Researcher: The target is a DUF234 domain-containing protein from Halobacteriales, possibly just one domain of it.

Target: MDGTIEPGLPDHVATTFEDVCVEATWVAIRRGELGPYSKVGRWWYGEDEIDVVGLEPSDDRLLLAECKWTTDPVGLGVAESLREKAGRVRWGPNTREEEFALFSKSGFADGLADELDDSWSLFNLEELDGLLA

Starting minibinder: RRLSGREIIRKLKEIVKNLEKPDPYADEIDEEEQYDSHIFILGVDDDDVWVIEILLASDGKYVFSLENNDGEEEAAKITKEQAEEVIKFLKENR

A model of the two together, with the target as the first chain:
Amino acid sequence: MDGTIEPGLPDHVATTFEDVCVEATWVAIRRGELGPYSKVGRWWYGEDEIDVVGLEPSDDRLLLAECKWTTDPVGLGVAESLREKAGRVRWGPNTREEEFALFSKSGFADGLADELDDSWSLFNLEELDGLLA
Amino acid sequence: RRLSGREIIRKLKEIVKNLEKPDPYADEIDEEEQYDSHIFILGVDDDDVWVIEILLASDGKYVFSLENNDGEEEAAKITKEQAEEVIKFLKENR
């Protein structure tokens, strides 16, 4: 550990909240746990912002995701807020397929998965960050 | 005073139309630098949403593109300095 500092590793890139959110989303997509999506970015209009939006135009599929780095487990309030924001994203037809994801550093409230339907995926950021460099 | 979404798209279109168009075969996206790519999604009006991309190409330049939900698309090959200016512009007007 102590003697293995190596320049040029991906961990040396400046880590912003936005960079980590996008990276985690791409990891999940490449693992087949989300998507597929050909475009990933943030969404904003006026004062509303969603951490990550993924687009697959060929399938009219929209990903909406939030990443949380707080010390508290992510609960239903975050999911409900994201669903409300998703209704304001005017991309694709009214019949578009919507997929939701939550990424958390500190885990999720007990029973959260039971309160969400199959369109939701919950990810622990430490497990995604555990891939070999 | 923030620019409206319509004003943002108009300015970006002016930038794109004065620049060299990308070559889809020569300007491949550099998959190893995914975190250096920027994608913004901007709602202009009730039925007008634009996807704005600034993606690193394999030749060290960037592909800058705008596409709305009706399939209207504009694209340009830009330098790193130009990419940084567009990103700053978008972040300052959000």

How does the binder sit?

Modeller: Nothing here is measured in a lab; structures and outcomes alike are computed. The binder's first strand pairs with a target strand, I39 and I41 making backbone hydrogen bonds to target R42 and W44. Binder I41 also rests against target W43, V53 and L55, while F40 and L42 lie on target W44. Around this core, binder E53 forms a salt bridge with target K39, and binder K91 and R94 both pair with target E18.

Researcher: True or false: with R2I+E53F+K91A, the binder no longer binds as well as this baseline.

Modeller: False; it is predicted to bind about as well, so the baseline stays. The pose shifts. On the second strand, F53 still lies against target K39 but cannot form a salt bridge. Helical A91 loses its bridge to target E18, and I2 gives up a faint loop contact. Neither bridge seems essential here, though new contacts may compensate.

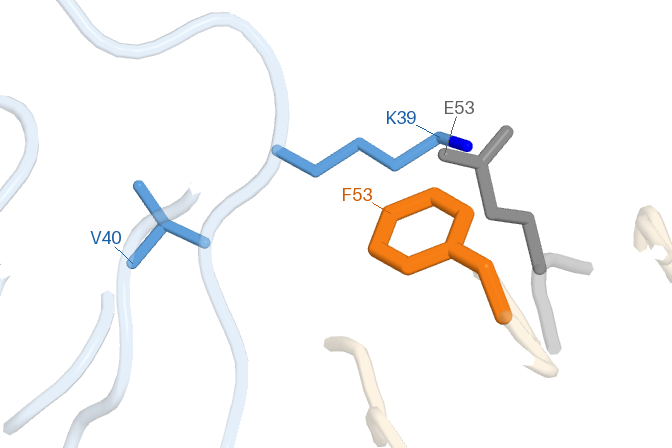
E53F near target K39 and V40, with the old side chain gray, the new one orange and target residues blue. Dashes in these pictures mark polar contacts in a single prediction; the text goes by what most predictions agree on, which may be fewer bonds.

Researcher: Verdict on Y35E+I41L+G43N?

Modeller: Strongly beneficial in the prediction, and this becomes the baseline. Loop residue Y35 has no steady partner, whereas E35 lies on target W26 and pairs with target R30. L41 preserves the isoleucine's contacts. Where glycine only grazes the target, N43 nestles against target W43 and Y45 and hydrogen-bonds to W43 and the backbones of W44 and R88. An amide can both donate and accept hydrogen bonds, which may suit this site, but the mutations share the credit.

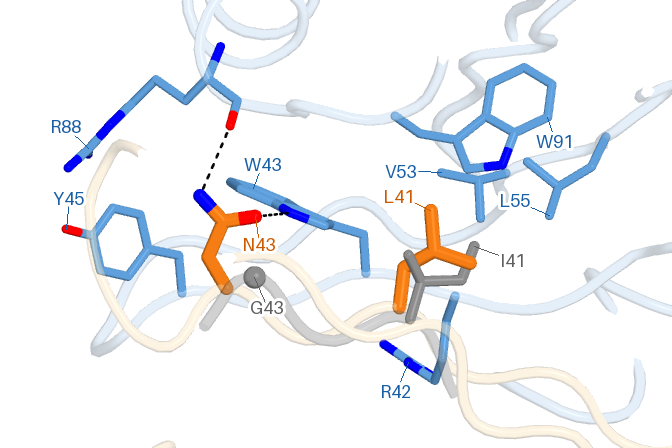
I41L and G43N among target R42, W43, Y45, V53, L55, R88 and W91.

Researcher: How would F40Y+E53K+R94A change the interaction?

Modeller: It would weaken it greatly, by the prediction. No reliable pose emerges, so I can only infer why. K53 puts a positive charge where glutamate pairs with target K39. A94 removes the arginine that bridges to target E18 and covers R42 and W44. Y40 adds a hydroxyl to a ring lying on target W44.

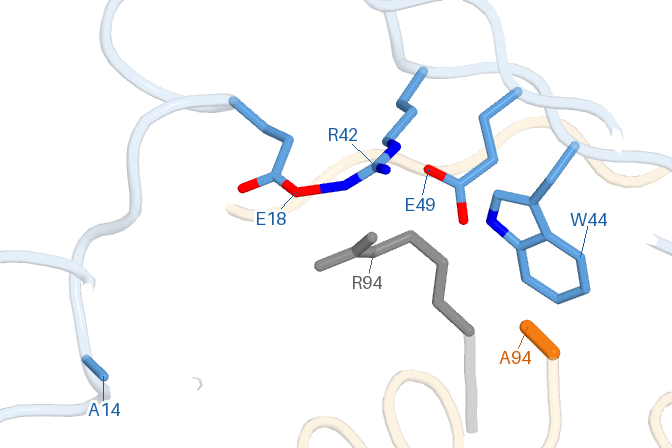
R94A with target A14, E18, R42, W44 and E49.

Researcher: Would you keep E35A+F40Y+N43L or drop it?

Modeller: Drop it; predicted binding suffers badly, and the pose shifts. A35 loses target W26 and R30. L43 keeps the backbone bond to target W44 and touches more residues, but loses the hydrogen bonds to target W43 and R88. Y40 stays on target W44 and adds R42. Extra packing apparently cannot replace the polar contacts.

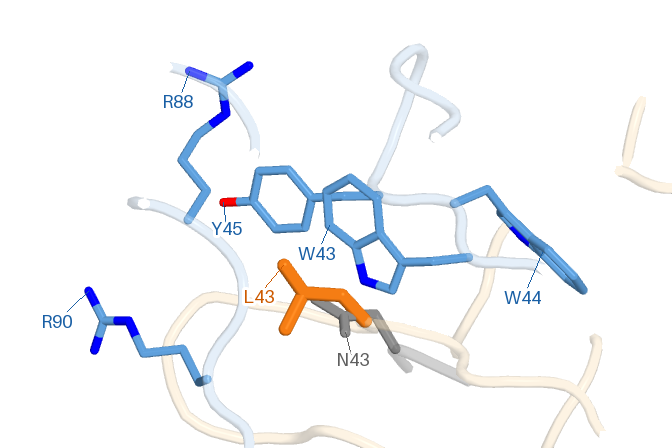
N43L beside target W43, W44, Y45, R88 and R90.

Researcher: How does D45S+D48E+E84K alter the way the binder recognises the target?

Modeller: Predicted recognition improves, making this the baseline. S45, on the first strand, only brushes target Y45, as the aspartate does. E48 and K84 come just within reach of target R90 and D11, respectively, where their predecessors have no steady contact. Both face opposite charges, which might help, but such faint contacts hardly explain the gain.

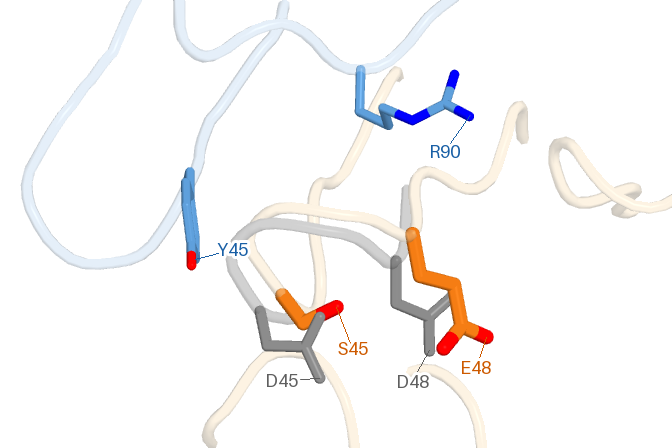
D45S and D48E near target Y45 and R90.

Researcher: Is E35R+N43T+N69H worth synthesizing if my goal is tighter binding?

Modeller: No, it is predicted to bind far worse. The pose shifts, and R35 trades target W26 and R30 for E23. The shorter, branched T43 still hydrogen-bonds to target W43 but loses the bonds to the target's W44 and R88 backbones. Loop residue H69 loses contact with target R90. Positions 35 and 43 again change together, so their effects remain entangled.

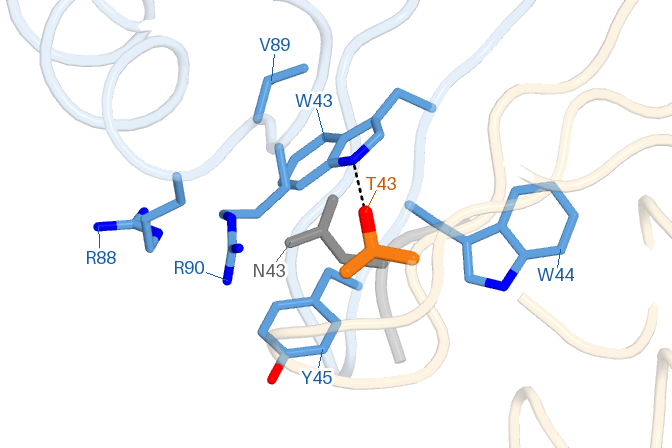
N43T beside target W43, W44, Y45, R88, V89 and R90.

Researcher: True or false: with L41N+L42V+E53D, the binder falls short of the baseline.

Modeller: True, predicted binding is much weaker, in a different pose. N41 leaves target V53, L55 and W91 for Y45 and R90, and loses the backbone bond to target R42. V42 lets go of target W44, while D53 still pairs with target K39. A polar amide probably suits the leucine's hydrophobic patch poorly.

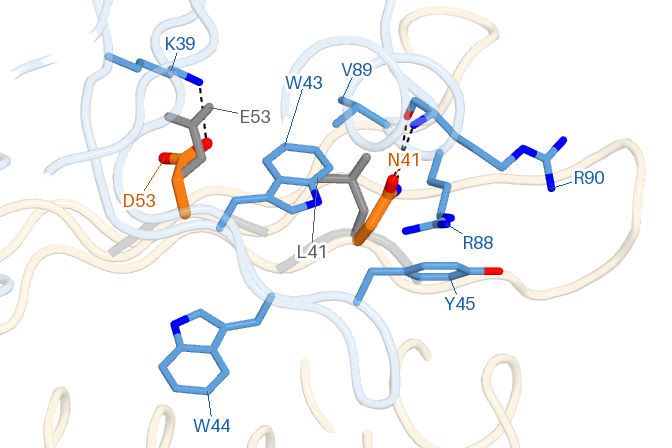
L41N and E53D, with the old binder laid onto the new pose, near target K39, W43, W44, Y45 and R90.

Researcher: Verdict on S45T+V49A+L90H?

Modeller: Detrimental, according to the prediction. T45 grazes target Y45 just as serine does. On the second strand, the smaller A49 keeps target R90 but loses W91, and helical H90 gives up a light touch on target W44. Thinner cover of these tryptophans could contribute, though no mutation is isolated.

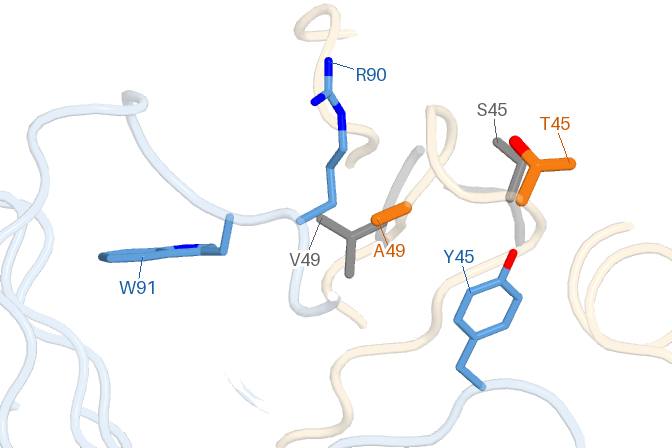
V49A and S45T near target Y45, R90 and W91.

Researcher: How would I39L+D46E+Y62L change the interaction?

Modeller: It likely wouldn't change predicted binding, so the baseline stands. L39 keeps the isoleucine's contacts and reaches target L55, but binder L41 loses that same partner. The longer E46 retains its bonds to target Y45 and adds a salt bridge to target R88, with no net benefit. Position 62 stays clear of the target.

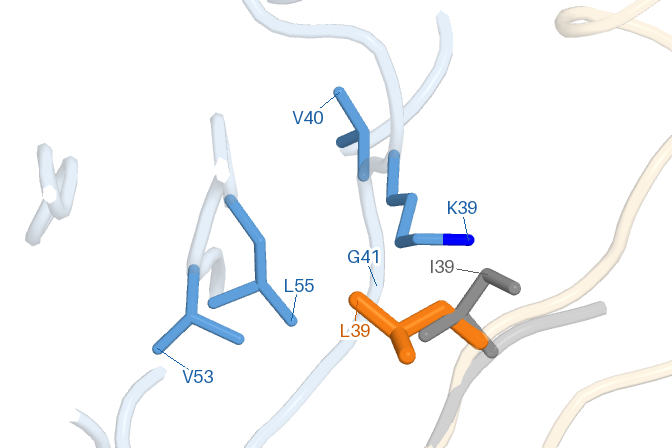
I39L beside target K39, V40, G41, V53 and L55.

Researcher: Keep or drop F40Y+S45E+R94D?

Modeller: Drop it; binding is expected to suffer. Binder R94 pairs with target E18 despite sitting near the positive R42. D94 pairs with target R42 instead, but loses E18 and faces the target's negative E49, so one repulsion may simply replace another. Y40 again adds contact with target R42, and E45 only skims target Y45.

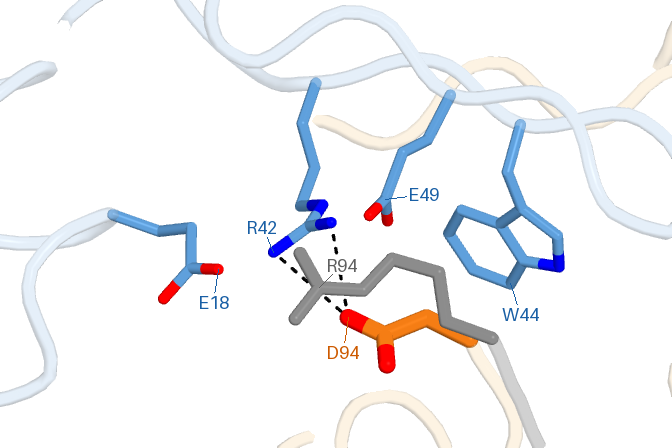
R94D among target E18, R42, W44 and E49.

Researcher: How does E48D+E53D+K80R alter recognition?

Modeller: Predicted recognition worsens sharply, although every charge is conserved. D48 loses a faint touch on target R90, D53 still bridges to target K39, and position 80 stays off the interface. Elsewhere, binder Q34 leaves target S38 and binder R94 eases off target R42. These small changes don't explain so large a loss.

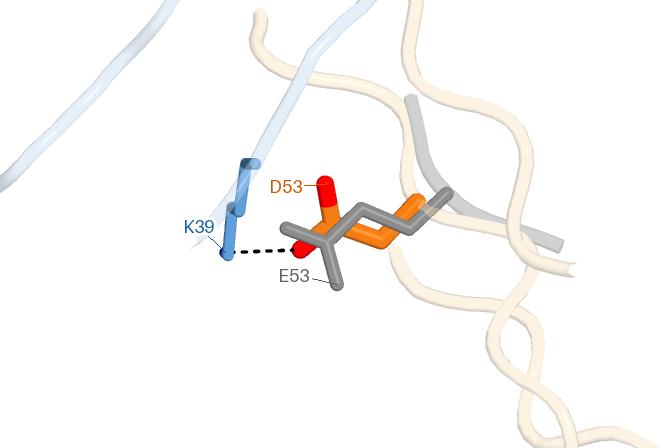
E53D beside target K39.

Researcher: Is E35D+F40Y+E53L worth synthesizing for tighter binding?

Modeller: No, the prediction is much weaker binding. D35 keeps the charge but loses target W26 and R30, perhaps because it is too short. L53 touches target K39 without a salt bridge, and Y40 stays on target W44. F40Y keeps appearing in weaker mutants, but never alone, so its own cost is unknown.

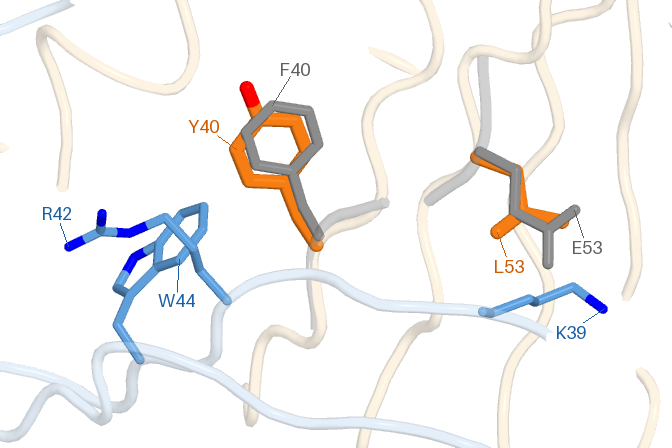
F40Y and E53L near target K39, R42 and W44.

Researcher: True or false: Q34L+D47E+K91L leaves the binder behind the baseline.

Modeller: False; predicted binding is about the same, and the baseline stays. L34 loses the glutamine's hydrogen bond to the target's S38 backbone and only grazes target W26. L91 gives up the lysine's salt bridge, which in this baseline is to target D19. Position 47 brushes target R90 either way. These peripheral polar contacts look dispensable.

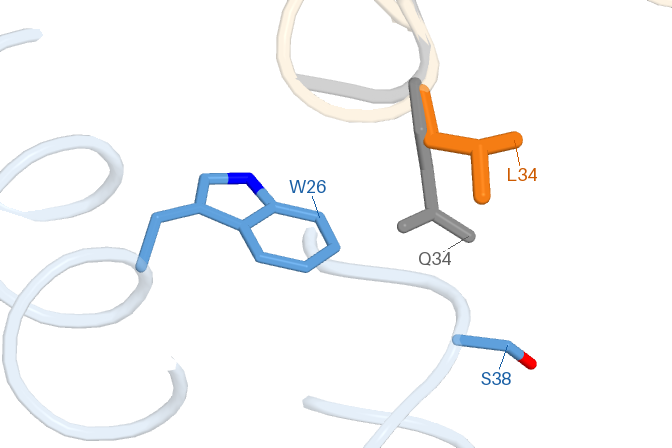
Q34L near target W26 and S38.

Researcher: Verdict on E33K+I39T+V49S?

Modeller: Beneficial, as predicted binding improves, and this becomes the baseline. Serine's hydroxyl lets S49 hydrogen-bond to the target's R90 backbone, which neither valine nor alanine offers; that may outweigh losing target W91. T39 retains only target K39, giving up V40, G41 and the backbone bond to R42. Position 33 has no steady contact before or after. The new bond is a plausible cause, but it isn't isolated.

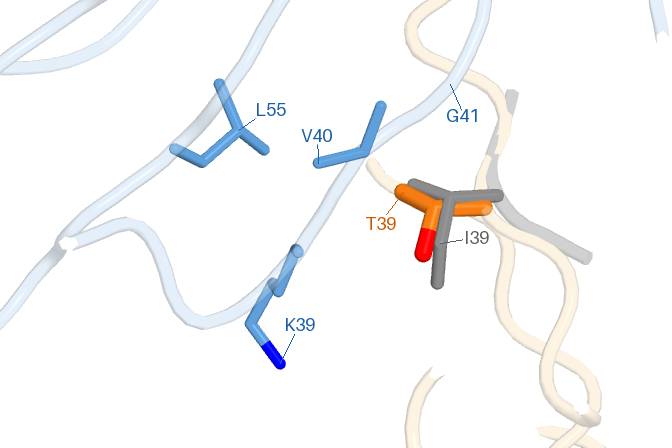
I39T beside target K39, V40, G41 and L55.

Researcher: How would R2G+E81D+Q82Y change the interaction?

Modeller: Hardly at all in the prediction, so nothing is carried forward. In this baseline, binder R2 hydrogen-bonds to the target's G46 backbone and pairs with target E47. Glycine loses both, suggesting that these loop contacts add little. Helix positions 81 and 82 stay away from the target.

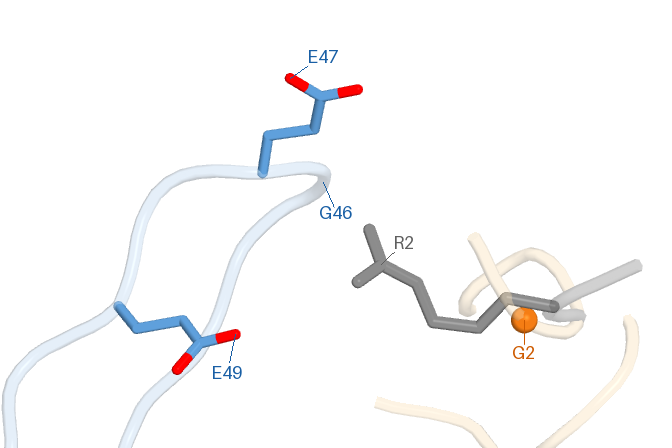
R2G near target G46, E47 and E49.

Researcher: Would you keep R2Y+D36S+I87V or drop it?

Modeller: Either way; predicted binding doesn't shift, so the baseline remains. Y2 also loses target G46 and E47, and positions 36 and 87 have no steady partners before or after. The binder's N-terminal loop seems to tolerate small and bulky residues alike.

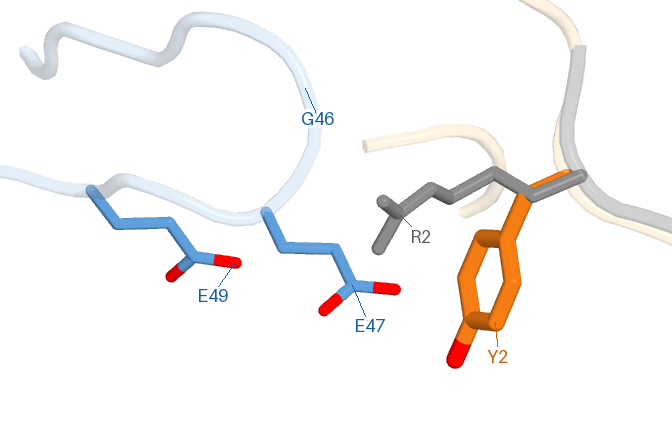
R2Y near target G46, E47 and E49.

Researcher: How does Q34R+D46S+E81F alter recognition?

Modeller: Predicted recognition is essentially unchanged, and the baseline holds. R34 stays on target W26 and pairs with target E23, but approaches the positive R30. Meanwhile, binder E35 loses both W26 and R30, so the new bridge may substitute for the old. S46 keeps only its backbone bond to target Y45, and position 81 remains out of contact.

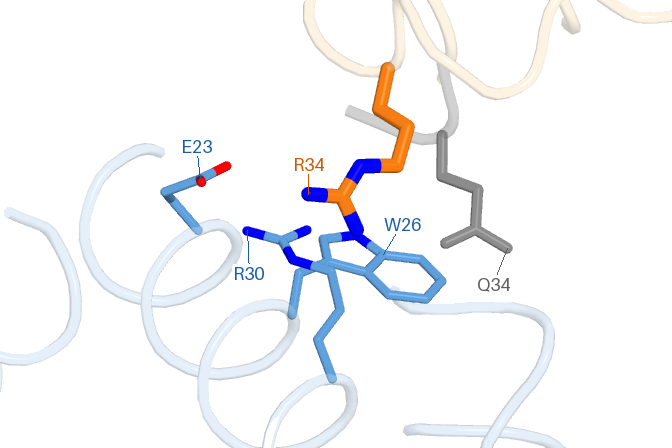
Q34R, with the old binder laid onto the new pose, near target E23, W26 and R30.

Researcher: Which design is best overall?

Modeller: The one combining Y35E+I41L+G43N, D45S+D48E+E84K and E33K+I39T+V49S. It is predicted to bind far better than the start, with a confidently modelled interface.

Final sequence: RRLSGREIIRKLKEIVKNLEKPDPYADEIDEEKQEDSHTFLLNVSDDESWVIEILLASDGKYVFSLENNDGEEEAAKITKEQAKEVIKFLKENR

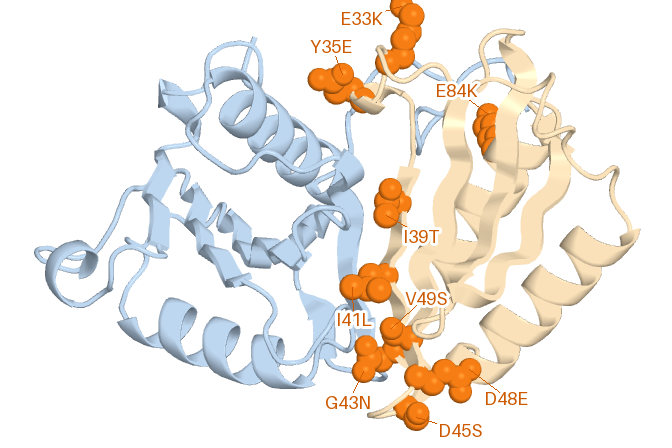
The whole final complex, with the target pale blue, the binder pale orange and side chains that differ from the start as orange spheres.

Researcher: What does this target want from a binder?

Modeller: The predictions favor a strand paired with target R42 and W44, though every lesson comes from mutations made in groups. That strand does best with a hydrophobic residue at binder 41 against target W43 and V53, F40 and L42 over target W44, and asparagine at 43 bonding to target W43 and the R88 and R90 backbones.

Around it, they favor serine at binder 49 for the target's R90 backbone, arginine at 94 for target E18, and glutamate at 35 for target W26 and R30, although that last contact can be lost without penalty in the mutant carrying R34. Glutamate is the safest choice at 53, facing target K39, with phenylalanine tolerated in the starting design. Binder positions 2, 34, 46 and 91 look permissive.

The predictions argue against a polar residue at 41, leucine or threonine at 43, tyrosine at 40, replacing R94, and shortening E35 or E53 to aspartate. Conserving a charge or adding a salt bridge does not by itself secure predicted binding.